Scientist: The target is a bacterial OmpH family outer membrane protein: MKKIFFLIMMISMGAFSAQAAELKIGYVDFQKIVSQSNQGKEAMKTLDSIEKAKNAIINEKVNEIKKLEEELTVQGAILNPETKEKKQADHEKLVMEYQKMRRDRDEELKKNEAEFIQKIVLDVKKLLAKIAEEEGYAAILNEAGIAYIRPEADLTDRVLKMFSESSGDTKQ

The starting design is an 80-residue minibinder: SPEEAEIVERLAELRDFLGEITAMVEASDKVPEPMKIELADLIAKQQAFAALGGKTDPIDLLMLEDKAEYFHRKLLRRIA

The two are predicted to dock like this:
């Protein structure tokens, strides 16, 4: 009996030792998660709403410019020189303001987009850290420079679904 | 004039850009009919300005270029 017990223990220890040391590698496509997650889609809707609102204000400025151009075209020959010069100066100022408004819009949209992407990437990394800890991944690679990865190591669609359902959504 | 030649060049670049956008729309089944109508309007306005050539109002050209860029961003956000 004691010899059989020692043999069973040694076999179990050997089998346990033979299963150690596998490095588990995963992969995610961050670009797909950012663009196709519910949080990413909501960010794109917000960017479109912001741009639409800014464009409405810019369009009002264009209407001011076009009205002044019409005044100068229709009445320019009969305006006194002082009034005409003032209207021409006002036109120049409005065009400069319009161009500034376009630049400010473009910079603000780039800033807002970068902030949305940064937030999503940080939240996804937190989810990946949990998956790696729970499932024993040594690393989860982002796309770029990977020639091949086995389909079972590709966590993209799973992480996309988990992220869309779990974070940032006040409706959940 | 150099200014008129620049406007004509920009009109050609805008035509080519709208052509690229059209190809993206035709390659996708996710673009709603109102957006296709909006694209057709942008193309029609570019063609009207191209007929004026270098006499196109620089403000009108700036605005049409901006609208085409906005349409392109909306398209990219929708197609994903």
């Amino acid at each position: 009996m004691k010899k059989i017990f020692f043999l069973i223990m040694m076999i179990s220890m050997g089998a346990f030792s033979a299963q150690a040391a596998e490095l588990k590698i995963g992969y995610v496509d961050f670009q797909k998660i950012v663009s196709q997650s519910n949080q990413g889609k909501e960010a794109m809707k917000t960017l479109d709403s912001i741009e639409k609102a800014k464009n409405a204000i810019i369009n009002e400025k264009v209407n001011e410019i076009k009205k002044l151009e019409e005044e100068l075209t229709v009445q320019g020959a009969i305006l006194n020189p002082e009034t005409k010069e003032k209207k021409q100066a006002d036109h120049e100022k409005l065009v400069m303001e319009y161009q500034k408004m376009r630049r400010d819009r473009d910079e603000e949209l780039k800033k807002n987009e970068a902030e949305f992407i940064q937030k999503i990437v940080l939240d996804v990394k937190k989810l990946l850290a949990k998956i790696a800890e729970e499932e024993g991944y040594a690393a989860i690679l982002n796309e770029a420079g990977i020639a091949y990865i086995r389909p079972e190591a590709d966590l993209t669609d799973r992480v996309l679904k988990m992220f869309s359902e779990s974070s940032g959504d006040t409706k959940q | 004039s150099p200014e008129e030649a620049e406007i004509v060049e920009r009109l050609a670049e805008l035509r080519d850009f709208l052509g690229e956008i059209t190809a993206m729309v035709e390659a996708s089944d996710k673009v709603p009919e109102p957006m296709k109508i909006e694209l057709a309007d942008l193309i029609a306005k570019q063609q009207a300005f191209a007929a004026l050539g270098g006499k196109t109002d620089p403000i009108d050209l700036l605005m049409l270029e901006d609208k085409a860029e906005y349409f392109h961003r909306k398209l990219l956000r929708r197609i994903a």

Where do they meet?

Colleague: The binder's third helix and a nearby loop lie against target helices. The target offers hydrophobic Val62, Val95 and Tyr98, basic Lys66, Arg102 and Arg105, and acidic Asp48 and Glu51. All structures and binding effects here are computed, not measured.

Scientist: Does Asp60Glu in the binder leave binding unchanged?

Colleague: Yes, predicted binding is about the same. The longer acid keeps the salt bridge to target Lys66. Binder Asp57 loses its bridge to that lysine, while binder Met63 gains contact with it. The start remains the parent sequence.

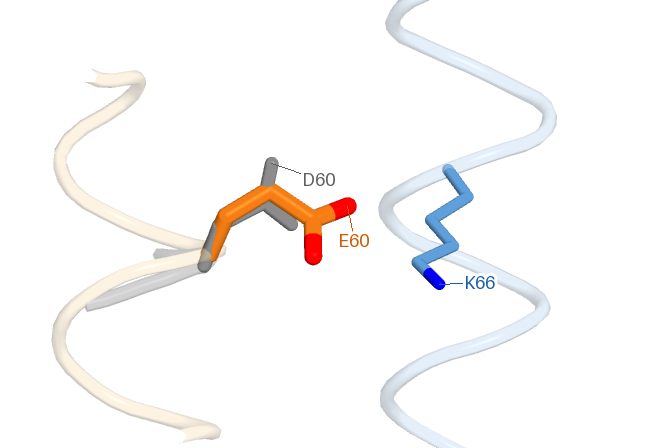
Asp60Glu beside target Lys66, with the old side chain gray, the new one orange and target residues blue. Here and below, any dashes link polar atoms that lie close in one sampled model; the discussion ignores those that don't recur across predictions.

Scientist: What is expected of Arg77Tyr?

Colleague: Binding is likely comparable. Arginine rests on target Met44 and Leu47 and pairs with Asp48 and Glu51. Tyrosine keeps Met44 and hydrogen-bonds to target Glu113, perhaps offsetting the losses. Arginine stays.

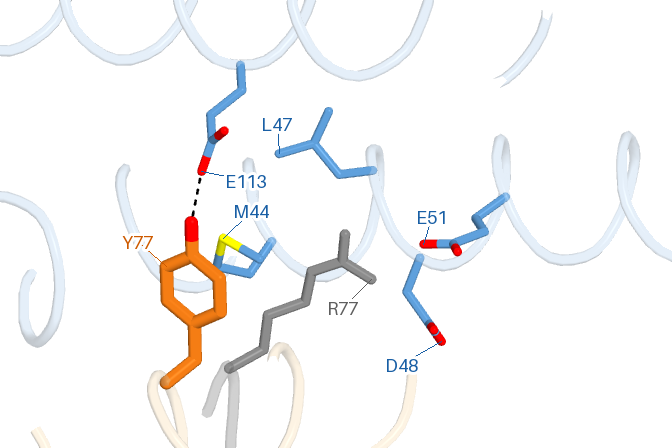
Arg77Tyr with target Met44, Leu47, Asp48, Glu51 and Glu113.

Scientist: With Leu62Lys, does the binder hold on any differently?

Colleague: Yes, its predicted hold is far weaker, so leucine stays. Leucine lies against target Tyr98, whereas the lysine variant cannot be placed reliably. Repulsion from nearby target Arg102 is plausible, but only an inference.

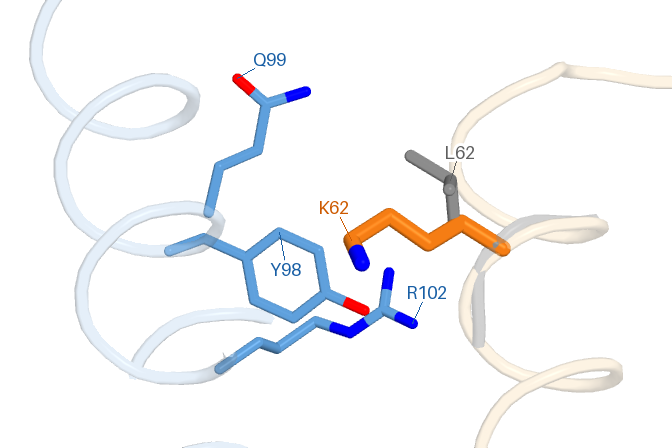
Leu62Lys laid onto the parent's pose, with target Tyr98, Gln99 and Arg102.

Scientist: Does Met63Val retain less affinity than the parent sequence?

Colleague: No, it is predicted to have far more, and this design becomes the parent sequence. Both side chains touch target Val62. Binder Ile59 shifts from target Val95 to Tyr98, and binder Leu62 gains a backbone hydrogen bond with target Arg102. The benefit may come from how the helix settles.

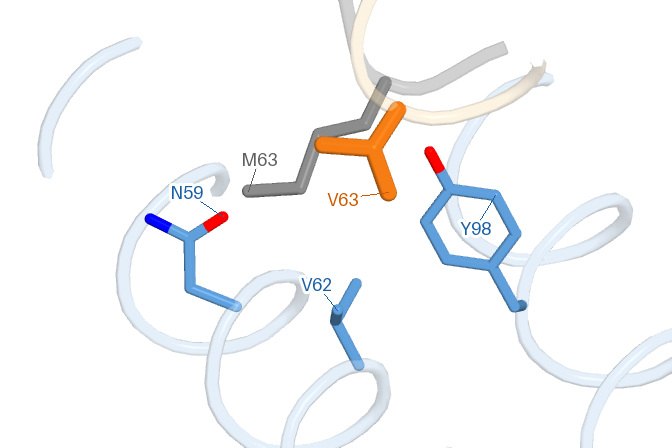
Met63Val with target Asn59, Val62 and Tyr98.

Scientist: Does Asp66Asn make the binder stick better?

Colleague: No, modelled binding is worse, so aspartate stays. Its salt bridges to target Arg102 and Arg105 become hydrogen bonds with the neutral amide. Amid other shifts, binder Leu62 loses its contacts with target Tyr98 and Arg102. The arginines appear to prefer a charged partner.

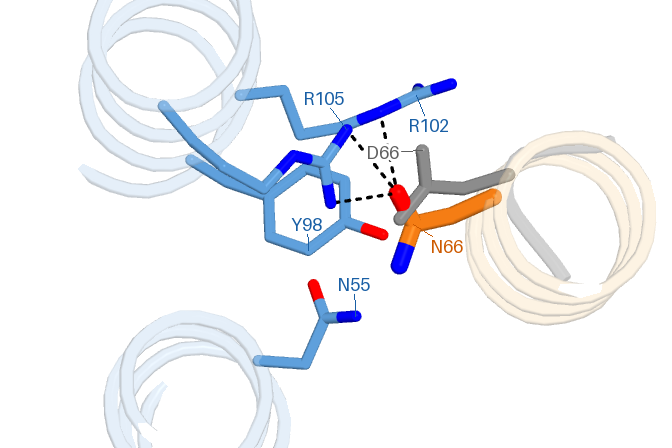
Asp66Asn with target Asn55, Tyr98, Arg102 and Arg105.

Scientist: Does Asp60Asn undermine what the parent sequence does well?

Colleague: Yes, predicted binding falls, and the edit is dropped. Asparagine only grazes target Lys66, where aspartate forms a salt bridge, and binder Asp57 loses its bridge too. Since glutamate is tolerated, charge seems to matter more than length here.

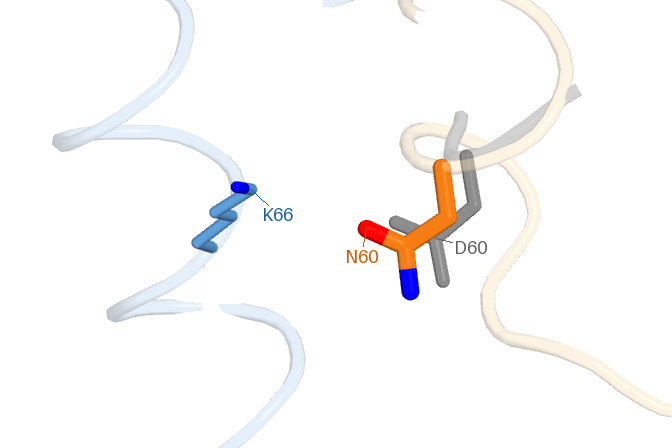
Asp60Asn beside target Lys66.

Scientist: Does Tyr70Val leave binding unchanged?

Colleague: No, computed binding goes up, and the edit joins the parent sequence. Tyrosine leans on target Glu51, while valine hardly reaches Glu51, Asn55 or Arg105. Binder Arg73 gains a salt bridge to target Asp106, and binder Ile59 returns to target Val95, though it and binder Leu62 leave target Tyr98. Removing the ring may let other residues fit better.

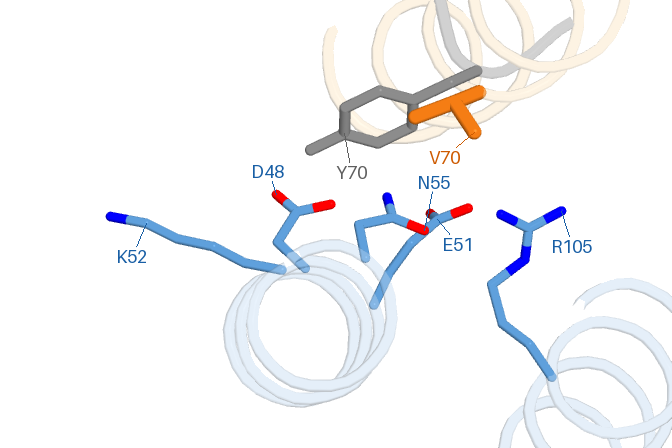
Tyr70Val with target Asp48, Glu51, Lys52, Asn55 and Arg105.

Scientist: How should Leu62Glu compare with this parent sequence?

Colleague: Expected binding is comparable, so leucine stays. Glutamate trades the backbone hydrogen bond with target Arg102 for a salt bridge, touches target Tyr98 and Gln99, and hydrogen-bonds to Gln99. The cost of stripping water from an acid may cancel those gains.

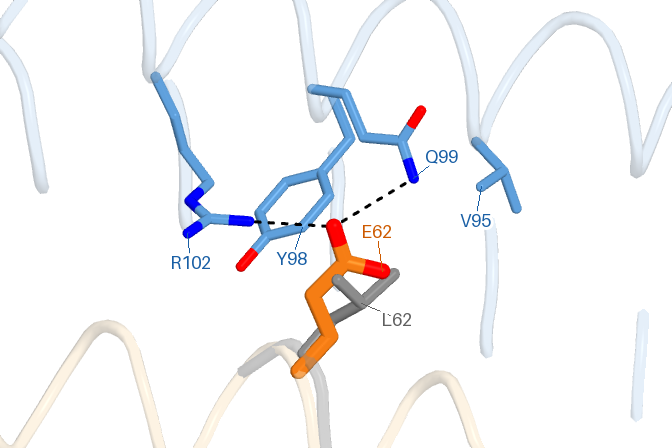
Leu62Glu with target Val95, Tyr98, Gln99 and Arg102.

Scientist: If we swap in Ile59Tyr, does the hold change?

Colleague: Yes, it is predicted to loosen, and the edit is set aside. Isoleucine contacts target Ile65 and Val95, but tyrosine keeps only Val95. Binder Asp57 and Asp60 also lose their bridges to target Lys66, and Asp60 comes near the like charge of target Glu69.

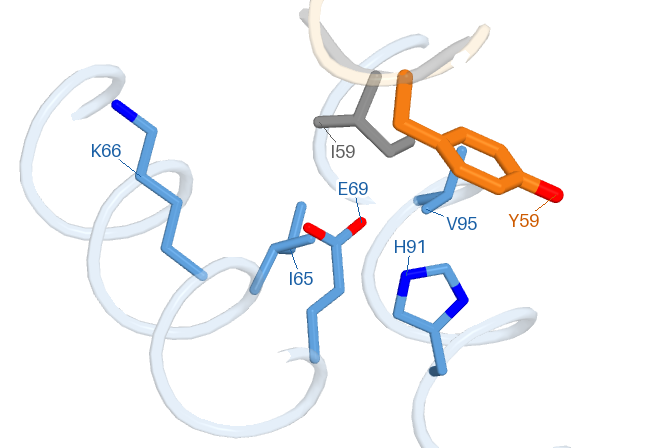
Ile59Tyr with target Ile65, Lys66, Glu69, His91 and Val95.

Scientist: Does Ile59Phe retain less affinity?

Colleague: No, predicted affinity rises, and this becomes the parent sequence. Phenylalanine keeps target Ile65 and Val95 and adds Val62, Lys66, Glu69 and Tyr98. Binder Asp60 again nears target Glu69, but the bridges to Lys66 survive. A ring evidently fits, which suggests that tyrosine's hydroxyl is what suits this patch poorly.

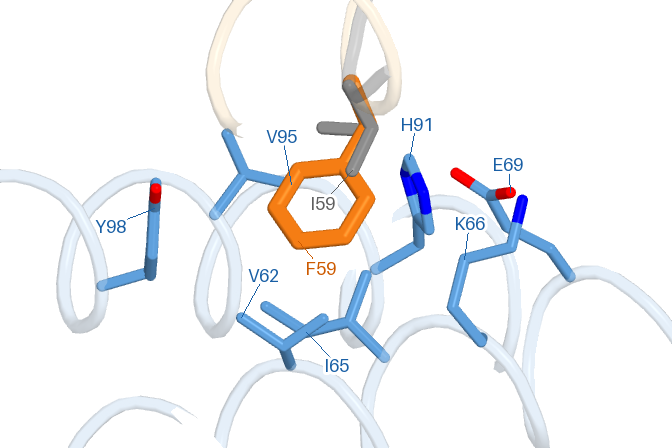
Ile59Phe with target Val62, Ile65, Lys66, Glu69, Val95 and Tyr98.

Scientist: Does the binder edit Glu69Asn make it stick better?

Colleague: No, modelled binding stays roughly where it is, and glutamate is kept. It pairs with target Arg102 but also sits near target Asp106, whereas asparagine makes no lasting contact. Losing attraction and repulsion together may even out.

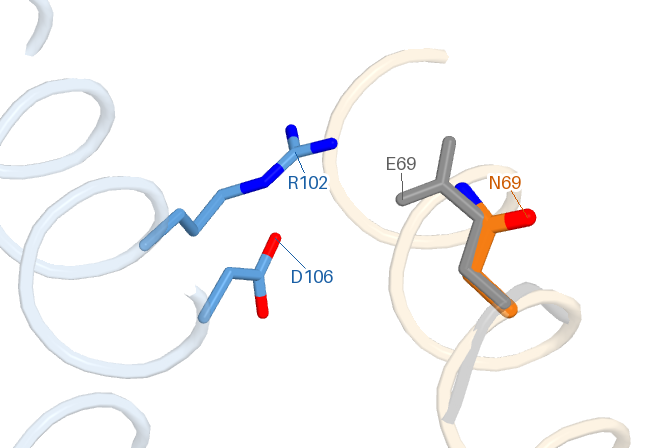
Glu69Asn with target Arg102 and Asp106.

Scientist: Does Asp66Asn undermine the parent sequence now that it carries Val70 and Phe59?

Colleague: Yes, the predicted loss is large, so aspartate stays. The bridges to target Arg102 and Arg105 vanish, and this time asparagine finds no stable partner. Binder Leu62 also loses its backbone hydrogen bond with Arg102. The same edit can cost more in a different background.

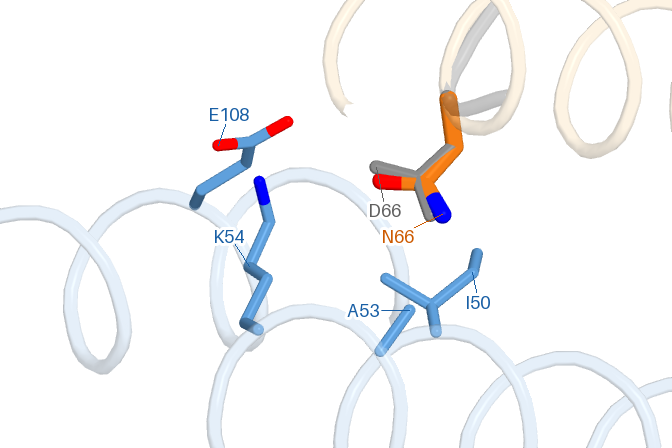
Asp66Asn with the old binder laid onto the new pose, showing target Ile50, Ala53, Lys54 and Glu108.

Scientist: Does Val63Trp leave binding unchanged?

Colleague: Yes, predicted binding is about level, and valine stays. Both residues rest against target Val62. With tryptophan tolerated, small size alone cannot explain valine's advantage over methionine, and the contacts leave the reason open.

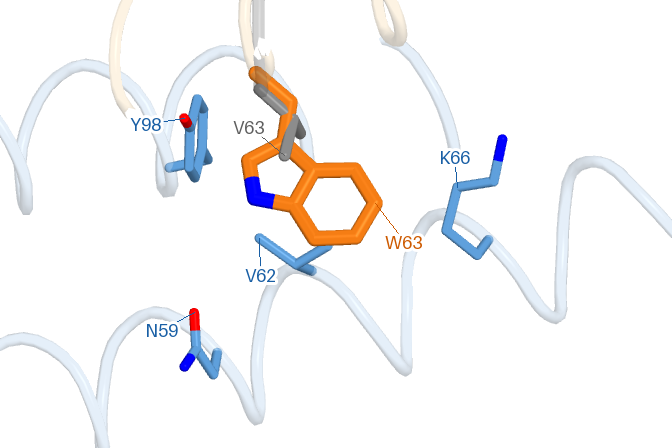
Val63Trp with target Asn59, Val62, Lys66 and Tyr98.

Scientist: What is the expected outcome of Lys74Gln?

Colleague: Likely comparable, so the parent sequence stands. Lysine only brushes target Asp48, and glutamine brushes Asp48 and Glu51. This position seems too peripheral to contribute much.

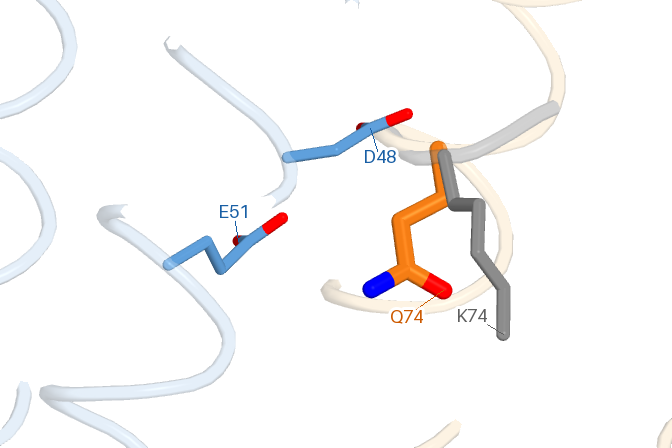
Lys74Gln with target Asp48 and Glu51.

Scientist: Does the binder hold on differently with Leu62Met?

Colleague: Not really; the computed hold is similar, and leucine stays. Methionine keeps leucine's current contact with target Gln99 and the backbone hydrogen bond with Arg102. It also reaches target Val95, to no clear benefit.

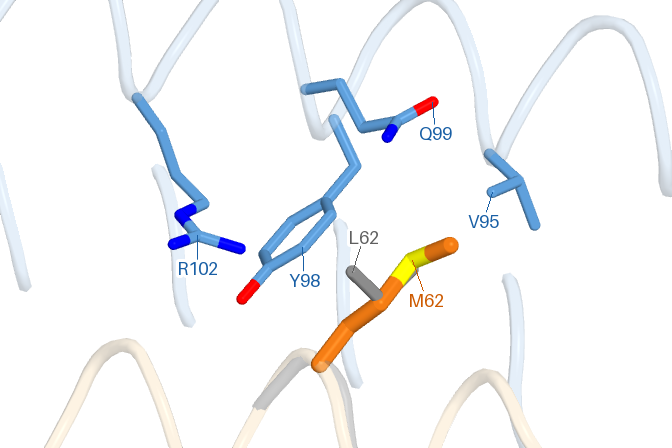
Leu62Met with target Val95, Tyr98, Gln99 and Arg102.

Scientist: With binder Phe59 present, does Leu62Glu retain less affinity?

Colleague: No, predicted affinity is about the same, and the edit is not kept. Glutamate again touches target Tyr98, hydrogen-bonds to Gln99 and replaces the backbone bond to Arg102 with a salt bridge. Binder Glu69 loses its own bridge to that arginine, so the acids may simply trade places.

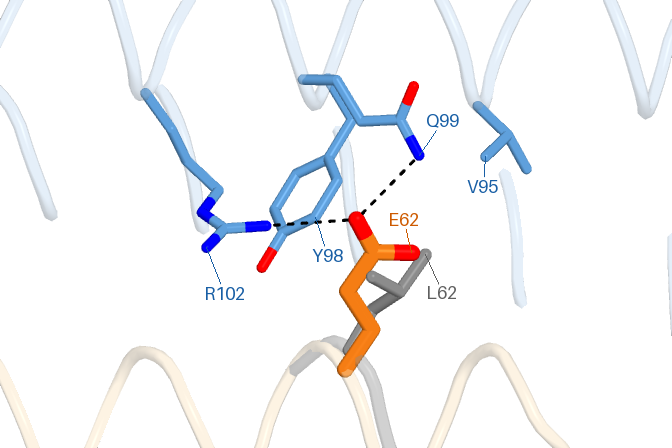
Leu62Glu beside target Val95, Tyr98, Gln99 and Arg102.

Scientist: Which design ranks best overall?

Colleague: Ile59Phe + Met63Val + Tyr70Val, which is predicted to bind far better than the start: SPEEAEIVERLAELRDFLGEITAMVEASDKVPEPMKIELADLIAKQQAFAALGGKTDPFDLLVLEDKAEVFHRKLLRRIA

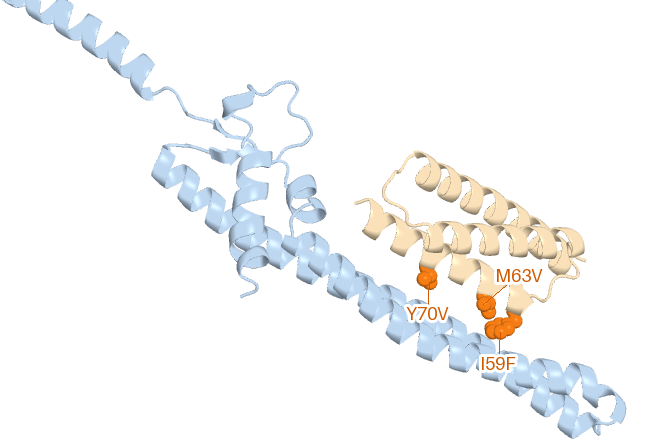
The final complex, with the target pale blue, the binder pale orange and side chains that differ from the start as orange spheres.

Scientist: What does this target want from a binder?

Colleague: The predictions favor a hydrophobic anchor supported by acids. Binder Phe59 covers the patch around target Val62, Ile65, Val95 and Tyr98. Binder Asp66 pairs with target Arg102 and Arg105, and an acid at binder position 60 pairs with target Lys66.

They also favor valine over methionine at binder position 63, where tryptophan serves too, and valine over tyrosine at 70. Position 62 accepts leucine, methionine or glutamate. Binder Arg73 and Arg77 meet the target's acids, though 77 tolerates tyrosine, and binder positions 69 and 74 tolerate neutral amides. The predictions argue against neutralizing the acids at 60 or 66, placing lysine at 62, or adding a hydroxyl to the ring at 59.